# Varying a minibinder against a DUF4261 protein

The target is a DUF4261 domain-containing protein from Bradyrhizobium.

Target sequence: MSGQSFAPFPDYPFTLWVDILPFRSEAKIGAVTMGLSAFAGREIEFETGKLPPSVMIDKVTGLAAYLVEHGAVVKDGDTFGGDEHERFTARYRASERFAGLPVLFCADAAS

Starting binder sequence: MIRREFLKKARIVDGEDFELIGVAVTQNGVPIAEEEILPDSIVVDDPDDIELEGFLLTLFYRRKPR

Predicted structure:
Amino acid sequence: MSGQSFAPFPDYPFTLWVDILPFRSEAKIGAVTMGLSAFAGREIEFETGKLPPSVMIDKVTGLAAYLVEHGAVVKDGDTFGGDEHERFTARYRASERFAGLPVLFCADAAS
Amino acid sequence: MIRREFLKKARIVDGEDFELIGVAVTQNGVPIAEEEILPDSIVVDDPDDIELEGFLLTLFYRRKPR
């Protein structure tokens, strides 16, 4: 309960967390979650060649929160997202980037 | 197929079992934004120009009381 604190709130005995860690990959950006598996069975691994960094982070954060709330409700092969340039596909994968970590791999939807 | 608008204010959406109670953003291990979750969204000083190297966002939850 000590060490460097990243939160302004009191120490709660059963605080849980989900980390969101962005990365770069060639001509794309992405992010992976750590800790989401306890809620939803898989981490998110998100990759985009279209979105700017802040929008990508917002999308991943929102999806992570949604899966914390509802569990593993996004199925292999689902599409999701907003109504403009923000459509994505979801696939179940063992992550190549993250040593076979079970992920919901999310990427820009093809036209 | 999930069609809920997960992209709007998902950080303030309460679920059945868990409540989002905070968010923190660090850069290279240094806190750069923190917020107890309120109806307002997460605060990041420059969300459109986020430097990805060393960036970490953390969502904090507690289990809801019965």

All structures and binding outcomes here come from computation, not from measurement.

## The paired strand and its surroundings

Round 1. The binder's Leu52 rests on target Pro22, Arg24, Ile29 and Pro53, while its Leu59 pairs backbones with target Val18 and touches Thr61. What do Leu52Phe and Leu59Trp do?

Result: Predicted affinity decreases sharply, and the starting design remains the current lead. The model cannot place the variant reliably, perhaps because one or both rings are too bulky.

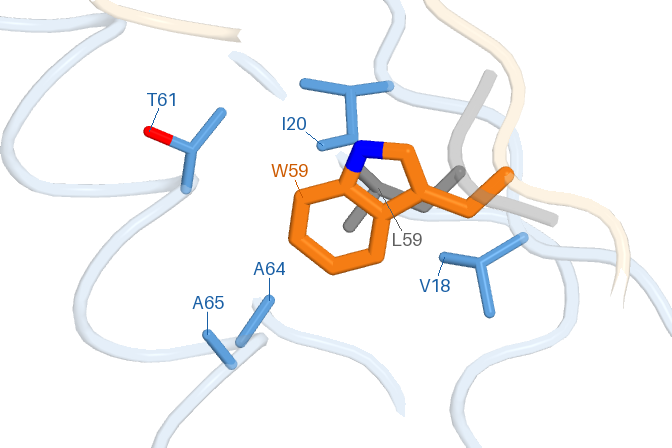
Binder Leu59Trp near target Val18, Ile20 and Thr61, with the old side chain gray, the new one orange and target residues blue. Each close-up shows one of several predicted models, with close polar atoms joined by dashes; some don't hold up in repeat predictions, and the text doesn't count them.

Round 2. Binder Phe6 lies against target Gly62, and binder Leu57 meets target Ile20 through packing and backbone hydrogen bonding. How do Phe6Ile and Leu57Tyr fare?

Result: This is a far poorer predicted binder, with no dependable pose. Tyrosine may crowd the paired strands, though neither edit is isolated.

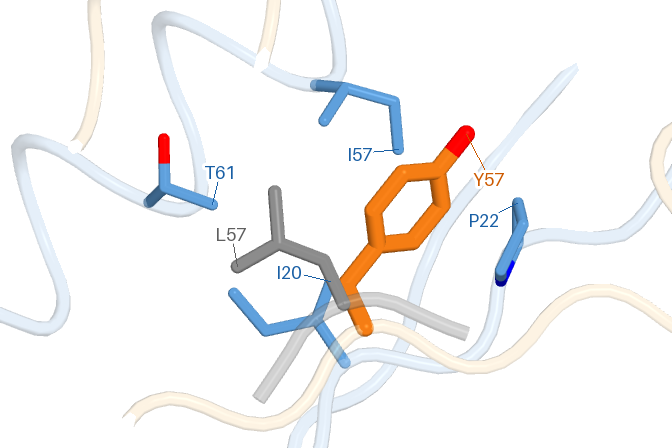
Binder Leu57Tyr beside target Ile20, Pro22, Ile57 and Thr61.

Round 3. Binder Asp14 grazes target Glu69, and binder Phe55 covers target Pro22 and Ile57. What follows from Asp14Glu and Phe55Gln?

Result: By the model, the variant is much less likely to bind, and its position is uncertain. Polar glutamine is plausibly a poor cover for two nonpolar residues.

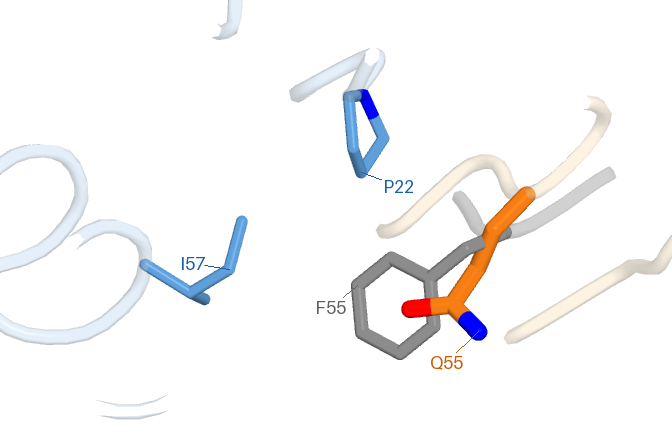
Binder Phe55Gln with target Pro22 and Ile57.

Round 4. Binder Met1 has no consistent partner, whereas binder Leu59 sits by target Val18 and Thr61. What about Met1Gln with Leu59Asp?

Result: Predicted affinity decreases steeply, so the starting design still leads. No reliable complex emerges, possibly because burying a charge beside the strand pairing is costly.

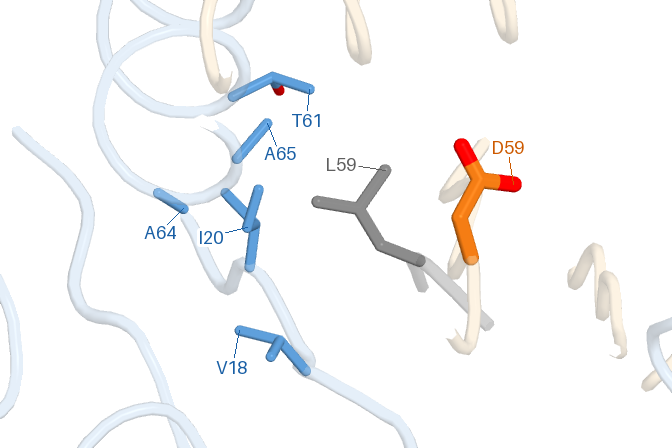
Binder Leu59Asp, overlaid on the earlier pose, near target Val18, Ile20 and Thr61.

Round 5. Binder Asp46 makes no lasting contact, while binder Phe60 leans on target Phe9, Thr15 and Trp17. Where do Asp46Tyr and Phe60Ile take the design?

Result: It is a far better predicted binder and becomes the current lead. Binder Ile60 keeps target Trp17, and binder Tyr46 brushes target Ile57 and Asp58. The pose shifts: binder Arg4 forms a salt bridge with target Asp58, and binder Ile2 and Phe6 reach target Ser54 and Thr61, respectively, while contacts with target Phe9, Tyr12 and Glu69 are lost. The new seating may explain the gain, but neither edit can take sole credit.

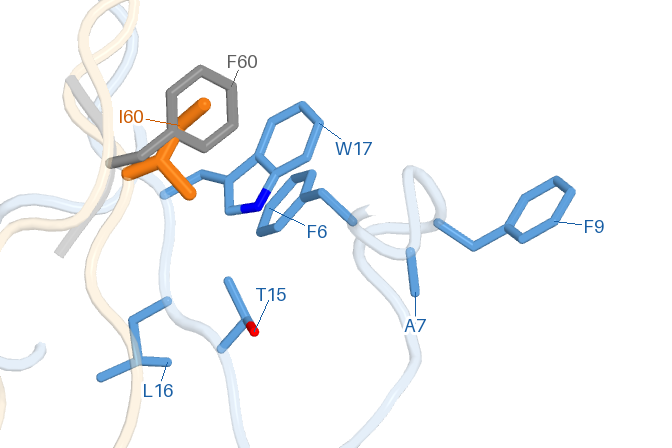
Binder Phe60Ile near target Phe9, Thr15 and Trp17.

## The target's helices and adjoining nonpolar patches

Round 6. Binder Ile2 rests on target Ser54, and binder Leu7 just reaches target Glu69. What happens with Ile2Asn and Leu7Pro?

Result: Predicted affinity increases, and both edits carry forward. The new residues touch the target only lightly, but binder Arg4, Lys9 and Ala10 gain packing against target Asp58, Glu69 and Phe39, respectively. Proline restricts the backbone, so the benefit may be indirect.

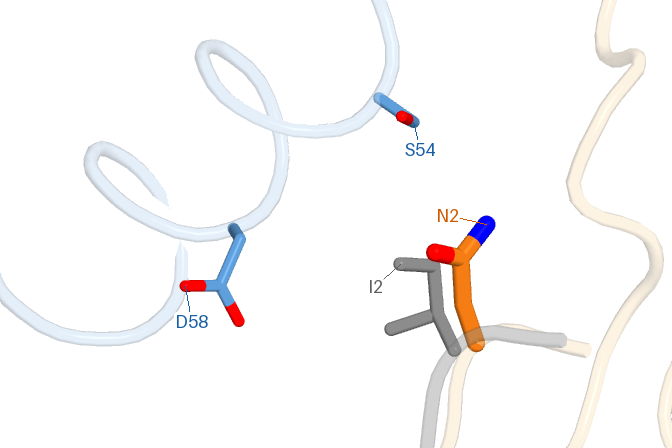
Binder Ile2Asn with target Ser54 and Asp58.

Round 7. Binder Val13 touches target Phe39, and binder Leu52 nestles among target Pro22, Ile29, Pro53, Met56 and Ile57. How do Val13Ser and Leu52Tyr compare?

Result: The variant is much less likely to bind, by the model, and is dropped. Tyrosine keeps those neighbors and hydrogen-bonds to the backbone of target Gly30, but serine only skims target Ala38 and Phe39, and binder Arg11 lets go of Phe39. Lost packing there, the bulkier ring, or both could be responsible.

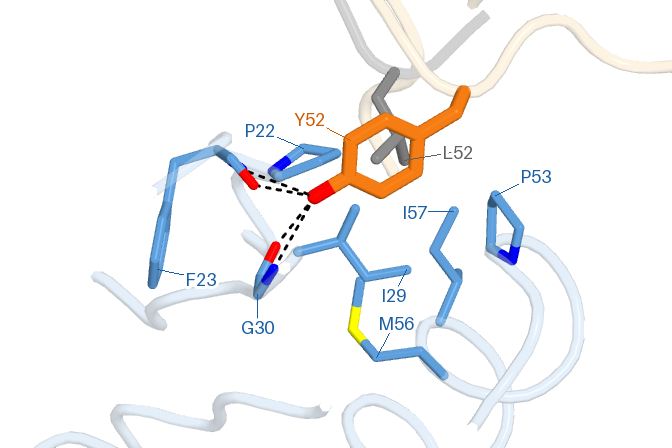
Binder Leu52Tyr among target Pro22, Ile29, Gly30 and Pro53.

Round 8. Binder Leu56 lies over target Asp19 and Leu21. Binder Tyr61 pairs backbones with target Leu16 and contacts Val18, Phe39 and Val68. What comes of Leu56Ala and Tyr61Lys?

Result: Predicted affinity decreases greatly, and neither edit is kept. Alanine hardly reaches the target, lysine retains the pairing but loses target Val18 and Phe39, and the binder shifts. Both edits probably remove useful nonpolar cover.

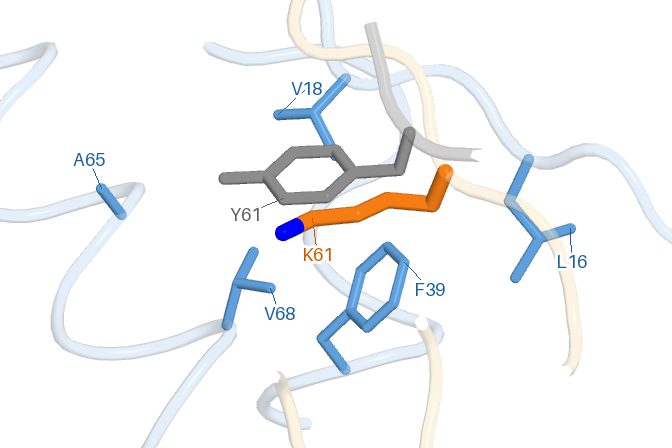
Binder Tyr61Lys near target Leu16, Val18, Phe39 and Val68.

Round 9. Binder Phe18 touches target Leu16 and Phe39, and binder Phe55 still covers target Pro22 and Ile57. What is the effect of Phe18Ile and Phe55Leu?

Result: They give a much poorer predicted binder, so the current lead stands. Isoleucine loses target Leu16, leucine keeps both partners, and binder Ala10 leaves target Phe39. The smaller side chains may fill these sites less fully than rings do.

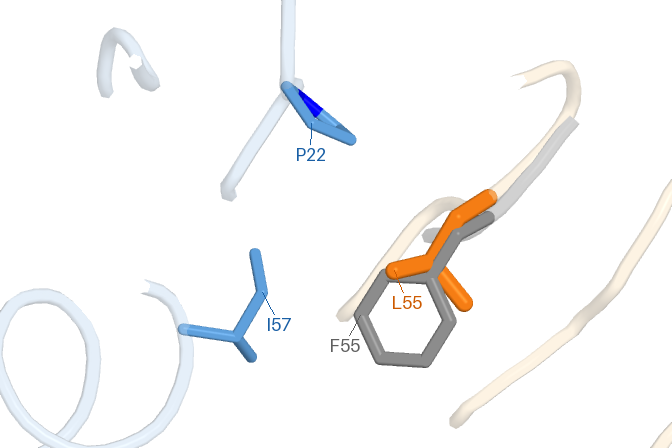
Binder Phe55Leu with target Pro22 and Ile57.

Round 10. Binder Phe6 now sits on target Thr61 and Ala65, while binder Ile12 has no regular partner. What do Phe6Ile and Ile12Thr bring?

Result: By the model, this design is more likely to bind, and it becomes the current lead. Isoleucine makes only glancing contact, but threonine settles against target Tyr12 and Phe39, and binder Val13 gains a backbone hydrogen bond with target Ala38. A closer fit there may be the reason. Since Phe6Ile also appears in round 2, suspicion for that loss falls on Leu57Tyr, although the parent designs differ.

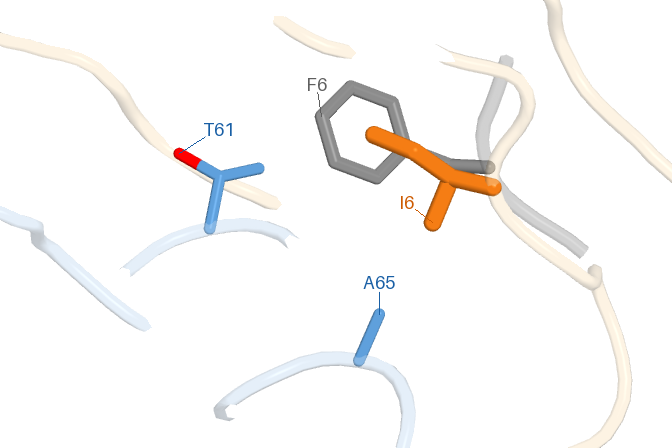
Binder Phe6Ile beside target Thr61 and Ala65.

## Around target Tyr12, Asp19 and Asp58

Round 11. Binder Glu16 touches target Tyr12, while binder Thr58 rests on target Trp17 and hydrogen-bonds to Asp19. How does the model judge Glu16Asp and Thr58Gly?

Result: Predicted affinity is about the same, and the current lead stays. Both positions largely lose contact, but binder Thr12, Phe18 and Arg62 gain packing that may compensate.

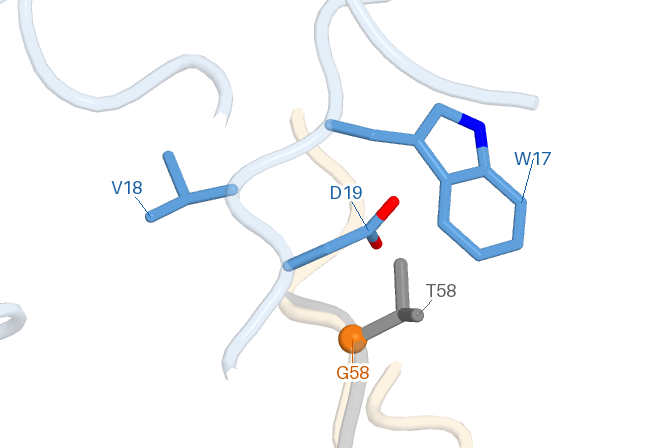
Binder Thr58Gly alongside target Trp17, Val18 and Asp19.

Round 12. Binder Arg4 holds target Asp58 by a salt bridge and a hydrogen bond, and binder Phe18 contacts target Tyr12, Leu16 and Phe39. What about Arg4Ile with Phe18Tyr?

Result: The variant is a comparable predicted binder and is not adopted. Tyrosine keeps target Leu16 and Phe39. Isoleucine lies against target Asp58 and Thr61, and binder Asn2 and Tyr46 gain hydrogen bonds, perhaps offsetting the lost salt bridge.

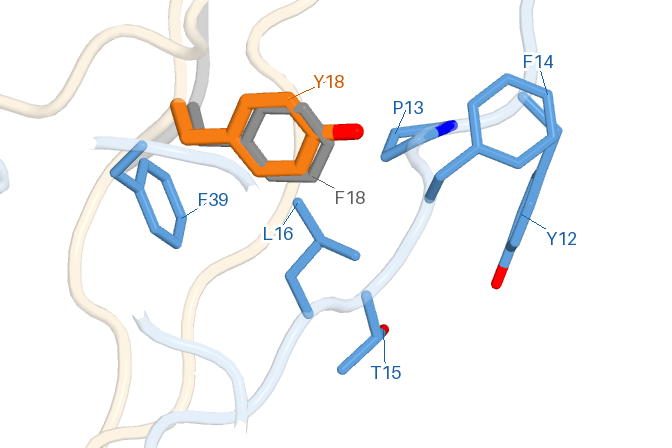
Binder Phe18Tyr near target Tyr12, Leu16 and Phe39.

Round 13. Binder Arg4 engages target Asp58, and binder Arg11 shares a backbone hydrogen bond with target Val68. What happens under Arg4Lys and Arg11Lys?

Result: Predicted affinity holds level, leaving the current lead in place. Both interactions survive, presumably because one needs a positive charge and the other only a backbone.

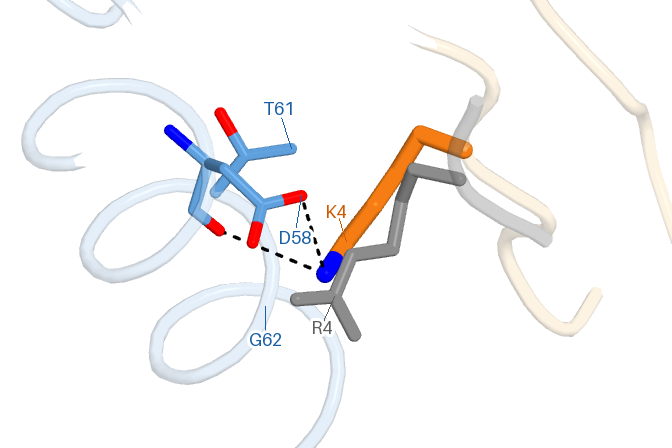
Binder Arg4Lys with target Asp58, Thr61 and Gly62.

Round 14. Binder Phe18 meets target Tyr12, Leu16 and Phe39, and binder Leu56 spans target Asp19 and Leu21. How do Phe18Tyr and Leu56Arg fare together?

Result: Binding is about as likely, by the model, and neither edit carries forward. Tyrosine again keeps target Leu16 and Phe39. Arginine forms a salt bridge with target Asp19 while still touching Leu21; the cost of shedding water may cancel the added attraction.

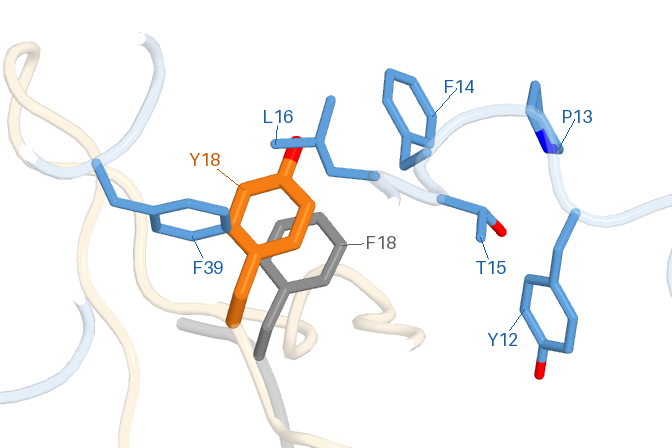
Binder Phe18Tyr among target Tyr12, Phe14, Leu16 and Phe39.

## The binder's loops and strand ends

Round 15. Binder Val13 bonds to the backbone of target Ala38 and touches Ala38, Phe39 and Ala40. Binder Arg63 contacts target Phe9, Tyr12 and Phe14, hydrogen-bonding to the latter two. What do Val13Lys and Arg63Leu do?

Result: Predicted affinity is essentially unchanged, and the current lead remains. Lysine lies against target Phe39 and Gly41, while leucine keeps only target Phe14. Both backbone pairings persist and may matter more than these side chains.

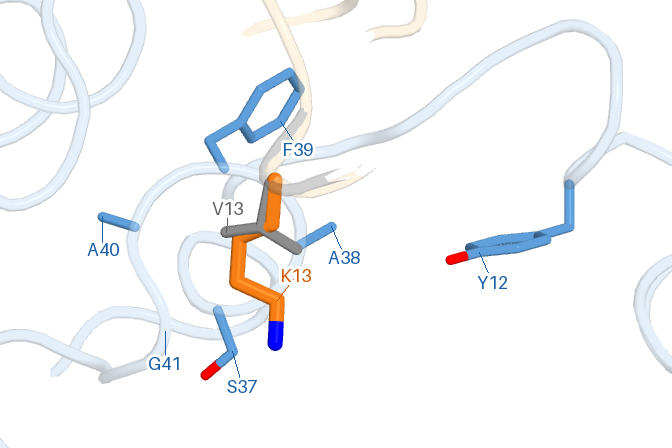
Binder Val13Lys beside target Ala38, Phe39 and Gly41.

Round 16. Binder Val13 lies along target Ala38 to Ala40, and binder Leu52 contacts target Pro22, Arg24, Ile29, Pro53 and Met56. What follows from Val13Leu and Leu52Ile?

Result: This similar predicted binder does not displace the current lead. Binder Leu13 keeps the backbone bond, binder Ile52 trades target Met56 for Phe23, and binder Glu53 forms a salt bridge with target Arg24. Given rounds 1 and 7, position 52 seems to suit branched aliphatic side chains better than rings.

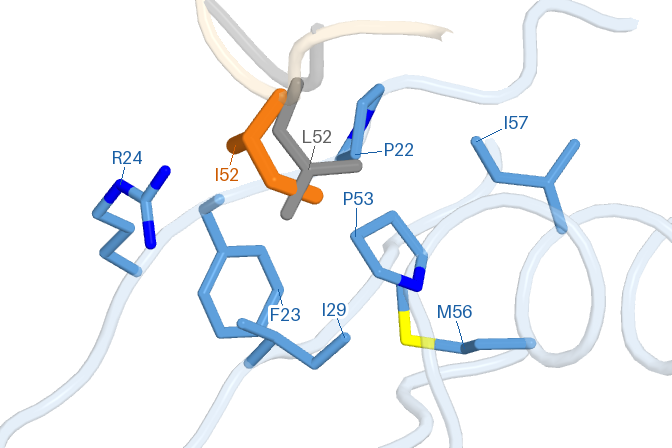
Binder Leu52Ile among target Pro22, Phe23, Arg24, Ile29 and Pro53.

Round 17. Binder Arg11 and Val13 make backbone hydrogen bonds with target Val68 and Ala38, respectively. How do Arg11Lys and Val13Leu combine?

Result: The model finds binding about equally likely, and the current lead is retained. Both bonds remain and leucine covers target Phe39 and Ala40, which probably explains the tolerance.

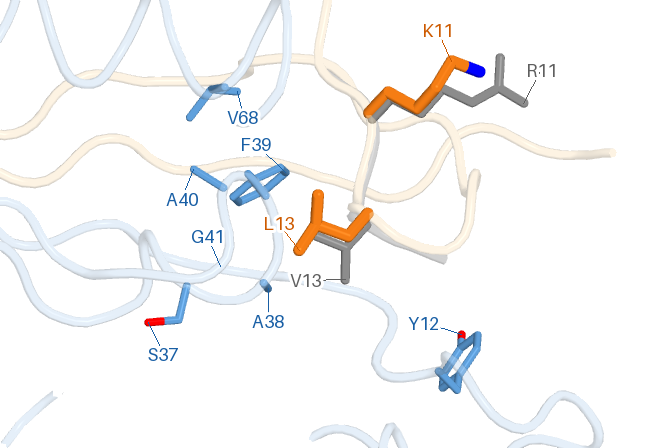
Binder Val13Leu and Arg11Lys near target Ala38, Phe39 and Val68.

## The whole interface

The best design overall comes from round 10. It carries Ile2Asn, Phe6Ile, Leu7Pro, Ile12Thr, Asp46Tyr and Phe60Ile, and is a far better predicted binder than the start.

Final sequence: MNRREIPKKARTVDGEDFELIGVAVTQNGVPIAEEEILPDSIVVDYPDDIELEGFLLTLIYRRKPR

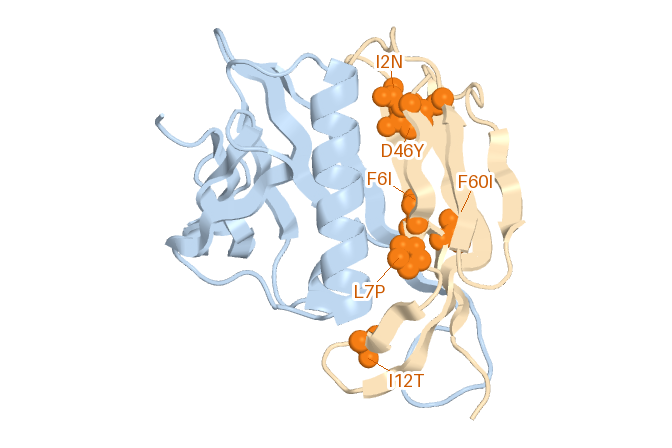
The final complex, with the target pale blue, the binder pale orange and side chains that differ from the start as orange spheres.

The predictions favor a binder strand that pairs with target Ile20, Val18 and Leu16 through binder Leu57, Leu59 and Tyr61. Because edits come in pairs, individual preferences remain inferences. They point to medium nonpolar side chains at binder positions 52, 57, 59 and 60, aromatic rings at 18, 55 and 61, and enough length at 56 to reach target Leu21. The favored design also lays binder residues 10 to 13 around target Phe39, with threonine at 12 and proline earlier at 7.

Binder positions 4, 11, 16, 58 and 63 appear more forgiving, and 13 accepts valine, leucine or lysine. Extra salt bridges bring no evident predicted gain. The predictions argue against large rings at 52, 57 or 59, charges at 59 or 61, and giving up the rings at 18 and 55.